The target is a YheU family protein from Ferrimonas.

Target sequence: MLIDYATLKSTLDPDTLNNLCREFLIRQIGDEGFDHTDSAGLADGITKVQLALARGELVVEYSEAEESVAIRRREELVSLDQNGSCPV

Starting antibody Fv, with heavy (H:) and light (L:) chains each numbered sequentially: VH: EVQLVESGGGLVQPGGSLRLSCATSGYKISFYWNHWMRQAPGKGLEWVAGILELFRLISYADSVKGRFTISVDKSKNTLYLQMNSLRAEDTAVYYCARFNILGEDLEPGIEDVWGQGTLVTVSS VL: DIQMTQSPSSLSASVGDRVTITCRASQDVSDRFNWYQQKPGKAPKLLIYYASNLESGVPSRFSGSGSGTDYTLTISSLQPEDFATYYCQQLLYGKLTFGAGTKVEIK

This is the structural model for those sequences.
Amino acid sequence: MLIDYATLKSTLDPDTLNNLCREFLIRQIGDEGFDHTDSAGLADGITKVQLALARGELVVEYSEAEESVAIRRREELVSLDQNGSCPV
Amino acid sequence: EVQLVESGGGLVQPGGSLRLSCATSGYKISFYWNHWMRQAPGKGLEWVAGILELFRLISYADSVKGRFTISVDKSKNTLYLQMNSLRAEDTAVYYCARFNILGEDLEPGIEDVWGQGTLVTVSS
Amino acid sequence: DIQMTQSPSSLSASVGDRVTITCRASQDVSDRFNWYQQKPGKAPKLLIYYASNLESGVPSRFSGSGSGTDYTLTISSLQPEDFATYYCQQLLYGKLTFGAGTKVEIK
């Protein structure tokens, strides 16, 4: 299930949304060489993740198997859900 | 159709405990805000607590923090409110409600659905 | 917590009157704002959601307006069934706050 960015912004307060973005960045450390050893670099990365979510390059996916949400790259999605429509 | 039915209200002494249940049907409980509201006799509406399992979000009104616990049993499609350390000012009709999480870009469905309410009386 | 200042607390009006009820939020709530009608012994009934959208089955004499911190409910021509208590509600980030209510009474 995909969750659109407008729903995220209206549902999550800024701190909660930032935490979700930070979790995505942390998962990228070992794979992409992303360096965020200081707080300014992390804050800039969070801003870029939010912009990518707004542009649809990143999406939020809910996994029933994991019972959790995570940010995913759009090109990594398996075609199991509708194309960015709000699930209900 | 979406339905919510509260139960578990009754008379309890100050300092006592009570658990309210809200049996839900017609929606996936994890994908919507589920709230408890209350209304004291002759008074206005007050929000008590909300839970959104989708993002594991829980929040409480300041008046109940530390005393009340909201929870969901997904297997039973049931919302709970555990009320501890009850006070006279907690006397009210308690409603459960499901709220939509739609953003500004989504077509509105039914925005909210409320139960009929269950009365809690805290009196010595 | 976001505070809601609803006014007036009560009003008297006649059938056919135009009625206006206002609410002010202590901060911008980004149109995450609802209006409810409640009659004695009943659960609240949603009238207006997201500031200006009319809920299904609600008569068109009800309308909502405003943005940011200031919101208004209008009843263009009051009907006998409209004598009730009205509540505003903000729901930004799923933390809800209600106004104190406005009792609309028959003159």

All structures and binding effects described here are computational predictions, with no experimental measurements behind them.

The first mutant, L:L91T, has lower predicted affinity than the starting design. L:Leu91 in CDR-L3 makes no consistent contact with the target, and the mutant cannot be placed reliably, so the contacts do not explain the loss. The starting sequence remains the working design.

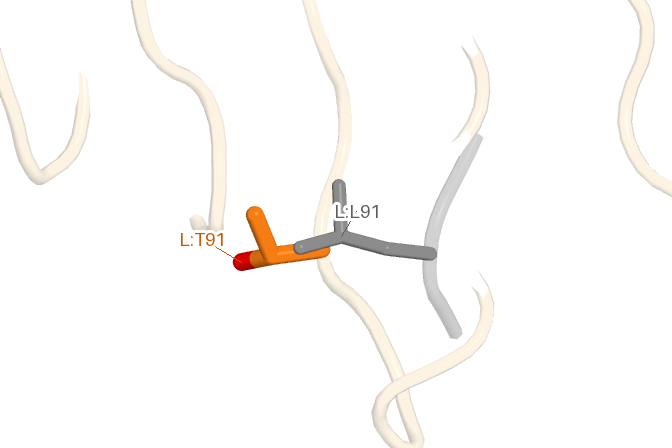
L:L91T, with the old side chain gray and the new one orange; target residues, blue in close-ups, are too distant to appear here. The close-ups each come from a single predicted structure, whose polar contacts are dashed; the description keeps to bonds found in a majority of the models.

H:G103R in CDR-H3 is predicted to diminish binding. H:Gly103 only grazes target Thr7, and with arginine the binding mode is uncertain. A long, charged side chain may be hard to fit in the starting pose.

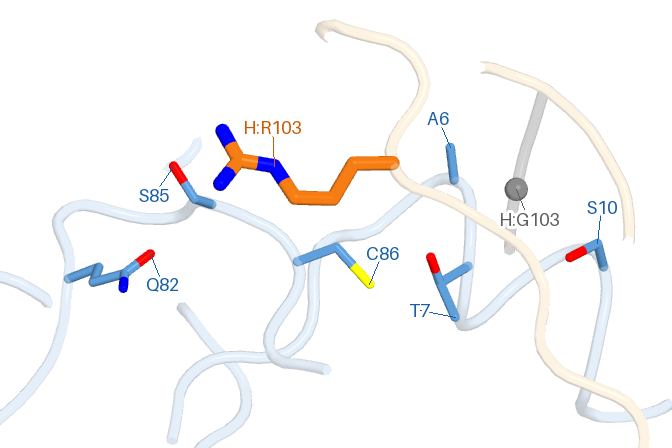
H:G103R laid onto the earlier pose, beside target Ala6, Thr7, Ser10 and Cys86.

With L:R32L in CDR-L1, predicted affinity is lower. L:Arg32 lies against target Ser10 and hydrogen-bonds to it. The mutant has no dependable pose, but a leucine side chain cannot form that bond, which is a plausible cause.

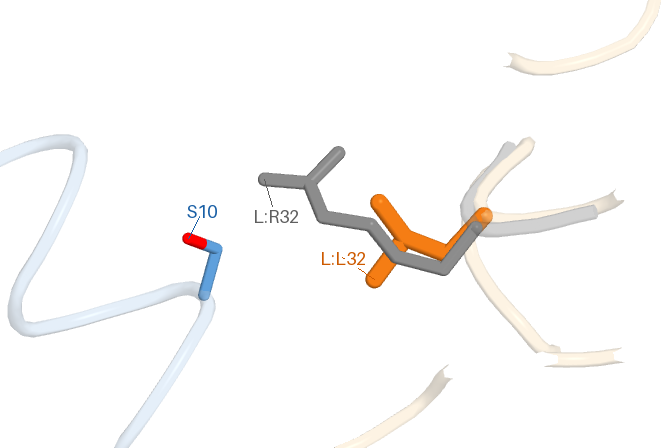
L:R32L laid onto the earlier pose, beside target Ser10.

H:L57Q in CDR-H2 is predicted to boost binding greatly, and the mutant becomes the working design. Leucine touches only target Leu12. Glutamine keeps that contact, reaches Asp13 and Thr16, and hydrogen-bonds to the Asp13 backbone and to Thr16. Its amide appears to suit this polar rim beside the target's hydrophobic residues.

The pose also shifts. H:Arg56 gains a salt bridge with target Glu23, L:Leu92 settles against target Ser10, and the backbones of L:Tyr93 and Ser10 form a hydrogen bond. H:Leu54 leaves target Met1 and Ile3, and H:Phe55 leaves target Thr11. Some of the benefit may come from this rearrangement.

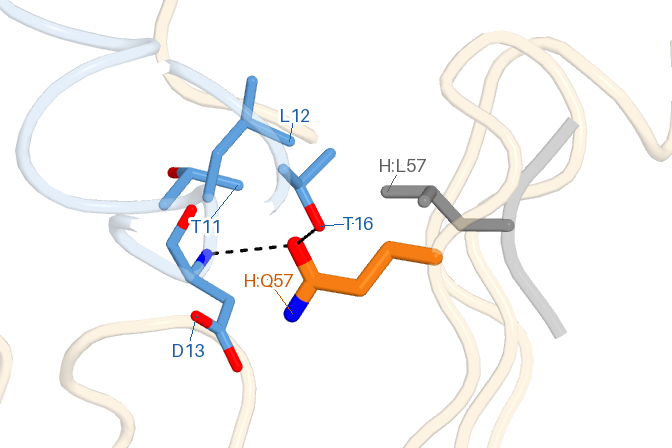
H:L57Q with target Thr11, Leu12, Asp13 and Thr16.

H:F55L, also in CDR-H2, is predicted to destabilize the complex severely. H:Phe55 sits in a hydrophobic patch formed by target Ile3, Leu8, Leu12, Leu20, Val60 and Val69. The mutant cannot be positioned with confidence. Leucine is nonpolar too, but probably lacks the size and shape to span this surface between helices and strands.

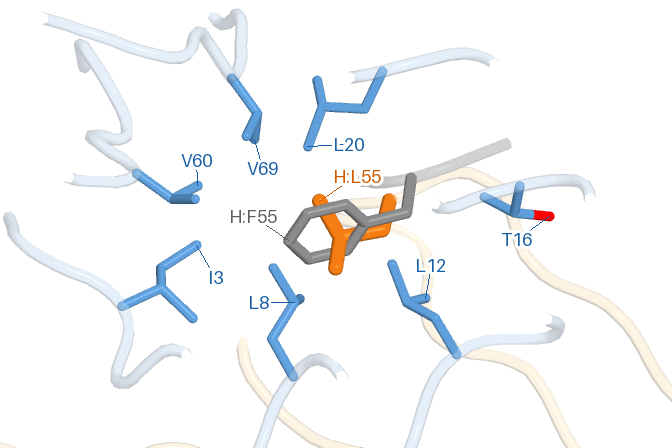
H:F55L among target Ile3, Leu8, Leu12, Leu20, Val60 and Val69.

Predicted affinity is much lower for L:L92F in CDR-L3. Leucine rests against target Ser10, whereas phenylalanine hardly reaches it, and neighbouring L:Tyr93 loses contact with target Leu12. The rigid ring may disturb how the loop meets the target.

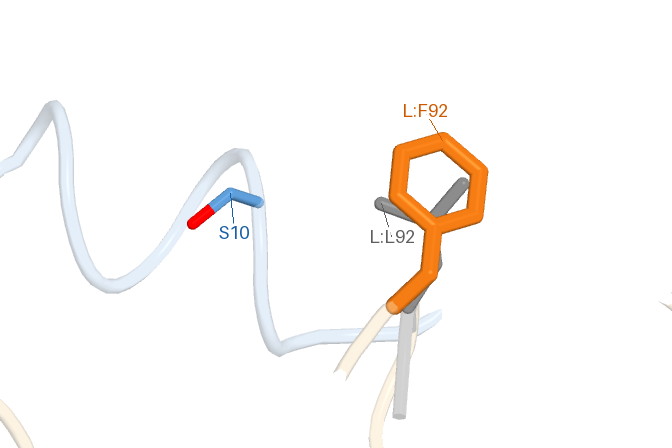
L:L92F beside target Ser10.

H:L106W in CDR-H3 leaves predicted affinity about the same and is not kept. Leucine contacts target Met1 and Ile3. Tryptophan retains only Met1 while H:Leu102 picks up Ile3, so the extra bulk seems merely to redistribute the packing.

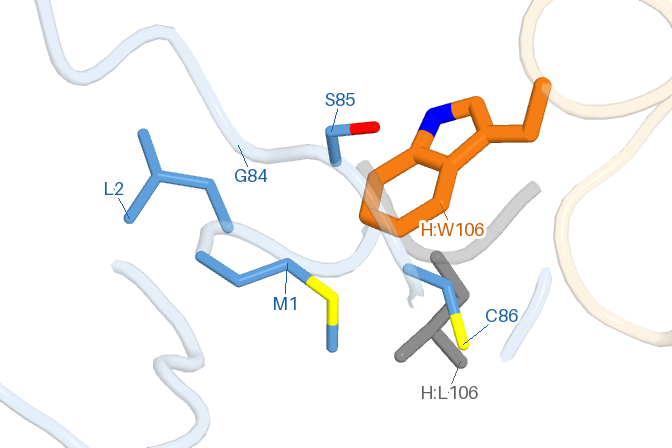
H:L106W near target Met1, Leu2 and Gly84 to Cys86, with the old binder laid onto the new pose.

The CDR-H1 edit H:K28G is predicted to diminish binding sharply. Lysine only brushes target Glu64, and glycine makes no lasting contact, a difference too small to explain the result. Lost charge attraction or a more flexible loop could contribute.

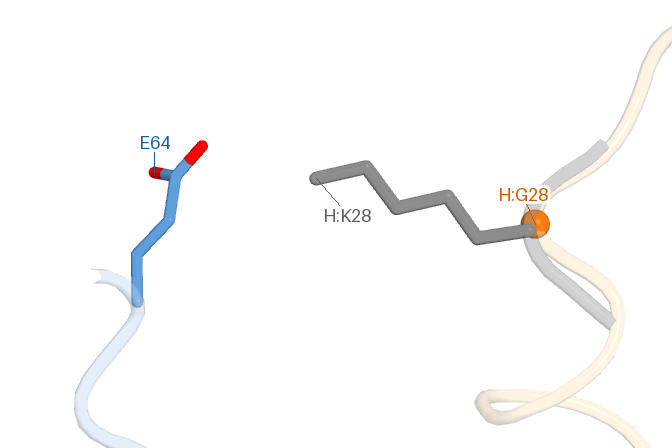
H:K28G beside target Glu64.

For H:F55N, predicted affinity is far lower. No reliable pose emerges, but the edit replaces the ring covering the target's hydrophobic patch with a small polar amide. Together with the leucine mutant, this suggests that the site needs a large nonpolar surface.

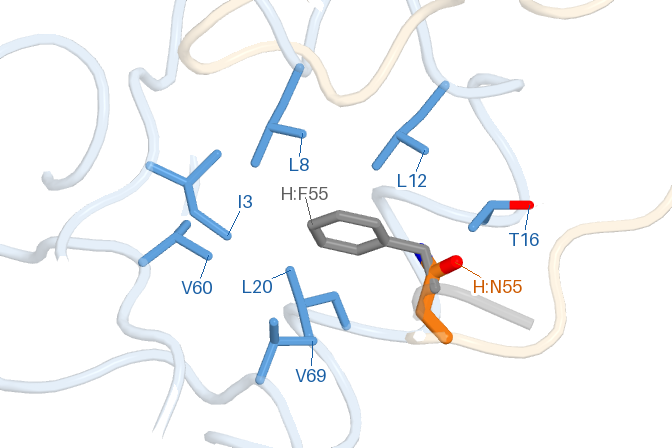
H:F55N laid onto the earlier pose, among target Ile3, Leu8, Leu12, Leu20, Val60 and Val69.

H:L54F in CDR-H2 is predicted to destabilize the complex. Leucine contacts target Tyr62 and Val69, while phenylalanine lies along Glu67, Ser68 and Val69. H:Lys28, H:Phe31 and H:Leu102 gain contacts with target Glu64, Glu67 and Ile3, respectively. However, H:Phe55 loses target Ile3 and Leu8, and the salt bridge from H:Arg56 to target Glu23 breaks. The added contacts apparently cannot make up for unseating these neighbours.

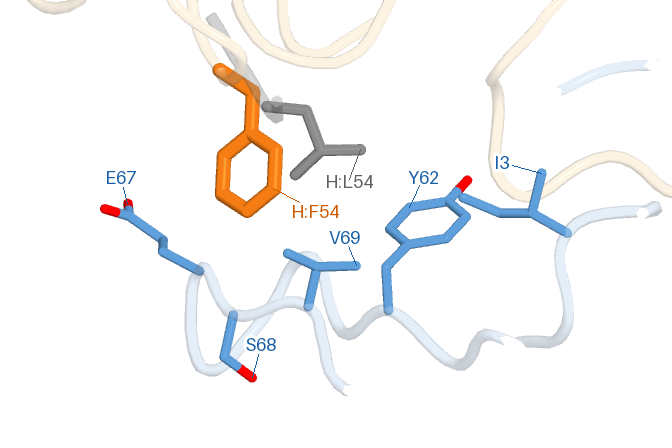
H:L54F with target Ile3, Tyr62, Glu67, Ser68 and Val69.

Predicted affinity is higher with H:W33F in CDR-H1, and this edit joins H:L57Q in the working design. Either ring rests on target Thr11, and the gains appear nearby: H:Ser30 hydrogen-bonds to target Glu67, and H:Phe31 meets target Glu64 and Glu67. The smaller ring may let the loop settle closer without giving up its own contact.

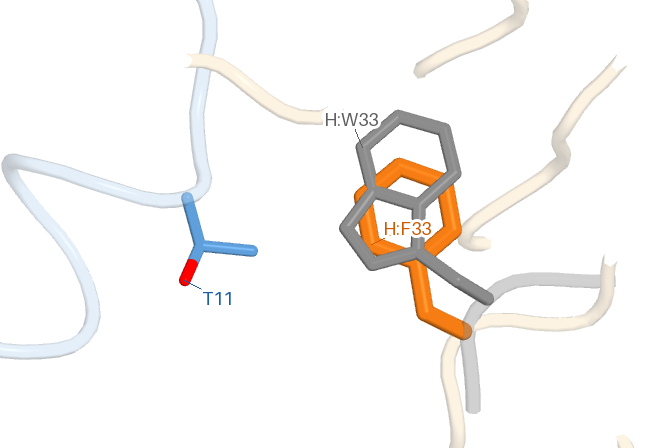
H:W33F beside target Thr11.

On this working design, H:G103R leaves predicted binding essentially unchanged and is not adopted. Glycine now has no persistent contact. Arginine reaches target Thr7, but H:Leu54 loses target Tyr62 and H:Ile101 loses target Thr11, perhaps cancelling the gain. The same edit is unfavorable in the starting design, so its effect seems to depend on the surrounding interface.

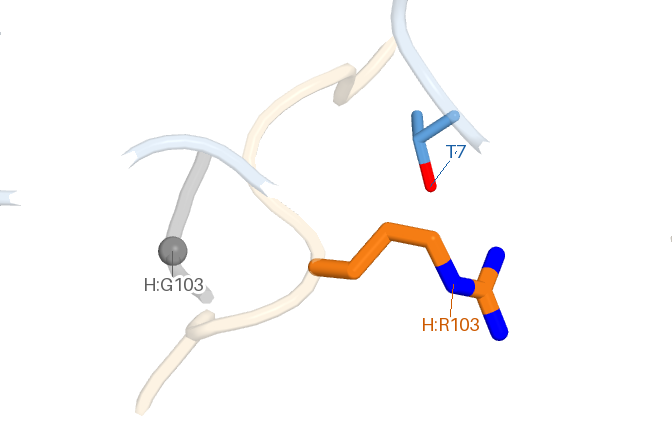
H:G103R beside target Thr7, with the old binder laid onto the new pose.

H:Q57R is predicted to diminish binding greatly. In the working design, H:Gln57 hydrogen-bonds to target Thr16 and the backbone of Thr11 and Asp13, while lying against Leu12, Asp13 and Thr16. The mutant's placement is unresolved. Arginine is longer, charged and unable to accept hydrogen bonds through its side chain, so it probably cannot reproduce this network.

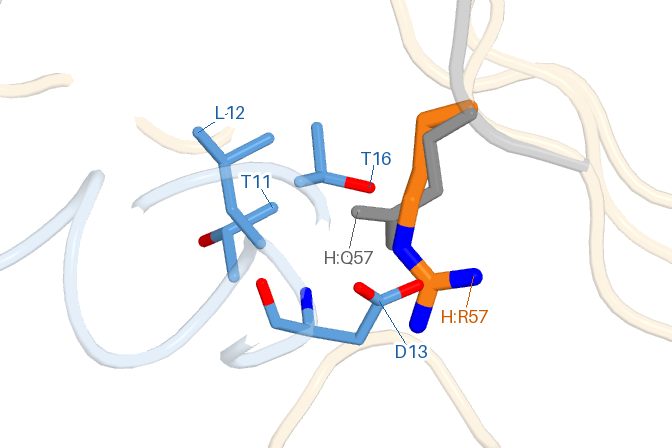
H:Q57R laid onto the earlier pose, with target Thr11, Leu12, Asp13 and Thr16.

L:L91I makes little difference to predicted affinity, and leucine stays. Both isomers only skim target Ser10. The hydrogen bond between H:Ser30 and target Glu67 disappears, suggesting that this bond is not essential by itself.

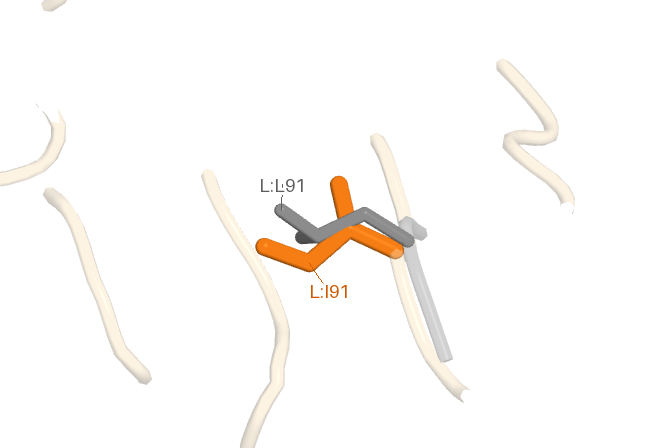
L:L91I, with no target residue near enough to draw.

Predicted binding holds level with H:E104V in CDR-H3, which is not carried forward. Glutamate sits at the fringe of target Asp4, whereas valine contacts target Tyr62. H:Lys28 gains target Glu64, but H:Leu54 loses Tyr62 and L:Arg32 loses its hydrogen bond to the target Ala6 backbone. The exchanges appear to balance.

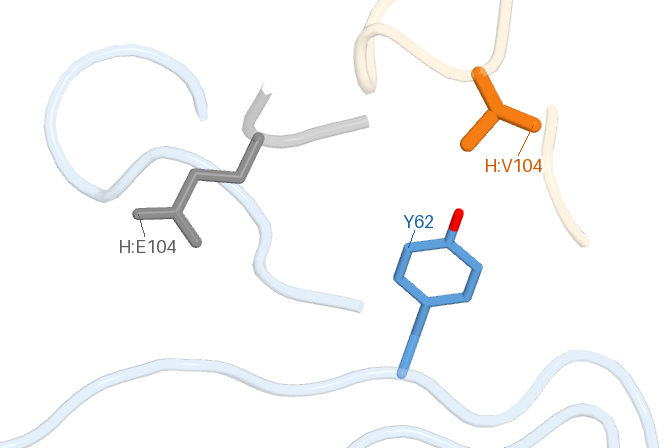
H:E104V beside target Tyr62, with the old binder laid onto the new pose.

H:E104D is predicted neither to stabilize nor to destabilize the complex appreciably, so glutamate remains. The shorter aspartate gives up the marginal contact with target Asp4, and H:Leu54 again loses target Tyr62. Neither contact seems decisive.

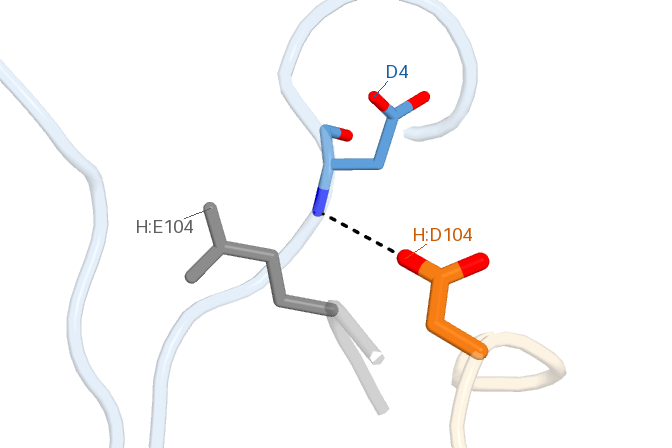
H:E104D near target Asp4, with the old binder laid onto the new pose.

Made in the current working design, L:L91T gives about the same predicted affinity and is not retained. Threonine, like leucine, scarcely reaches target Ser10. L:Arg32 trades its hydrogen bond to the target Ala6 backbone for bonds to the Thr7 backbone and Thr11, and H:Leu54 loses target Tyr62. The penalty seen in the starting design is absent, possibly because the interface is better anchored elsewhere.

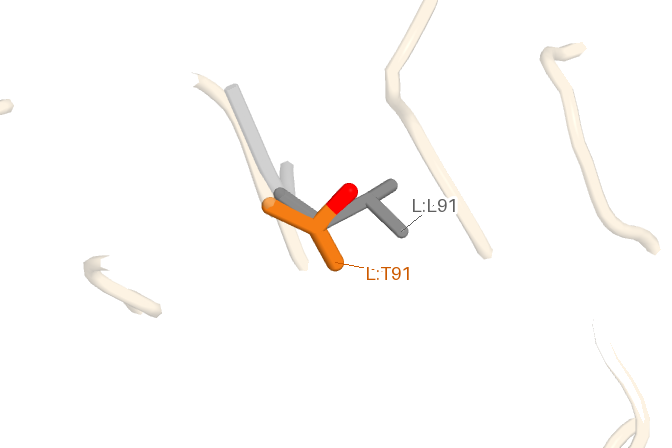
L:L91T, with no target residue close enough to show.

The best design overall carries H:L57Q and H:W33F. Its interface is modelled with confidence, and its predicted affinity is far higher than that of the starting design.

Final sequence: VH: EVQLVESGGGLVQPGGSLRLSCATSGYKISFYFNHWMRQAPGKGLEWVAGILELFRQISYADSVKGRFTISVDKSKNTLYLQMNSLRAEDTAVYYCARFNILGEDLEPGIEDVWGQGTLVTVSS VL: DIQMTQSPSSLSASVGDRVTITCRASQDVSDRFNWYQQKPGKAPKLLIYYASNLESGVPSRFSGSGSGTDYTLTISSLQPEDFATYYCQQLLYGKLTFGAGTKVEIK

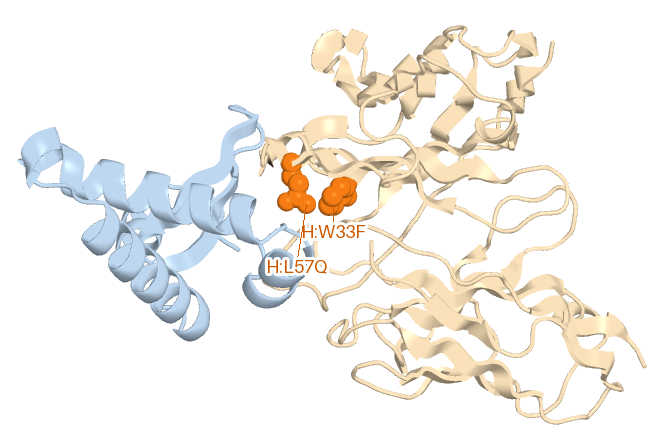
The final complex, with the target pale blue, the binder pale orange and the side chains changed by H:L57Q and H:W33F as orange spheres.

Against this target, the predictions favor a large aromatic anchor with a well-matched polar residue beside it. H:Phe55 covers the hydrophobic patch around target Leu8, Leu12, Val60 and Val69, while H:Gln57 offers a neutral amide to Thr16 and the nearby target backbone. Around them, moderate size fares better than extra bulk: phenylalanine at H:33, and leucine at H:54 and L:92. L:Arg32 and H:Lys28 are worth keeping, the former probably for its hydrogen bonding at target Ser10 and the latter for less certain reasons. H:Phe31, L:Tyr93, the L:Gly94 backbone and the salt bridge from framework H:Lys74 to target Glu67 also form part of the modelled interface, though no mutant tests them.

The changes to avoid are smaller or polar residues at H:55, arginine or a return to leucine at H:57, phenylalanine at H:54 or L:92, glycine at H:28 and leucine at L:32. The edits tried at H:103, H:104, H:106 and L:91 bring no predicted gain, even where they create a new contact.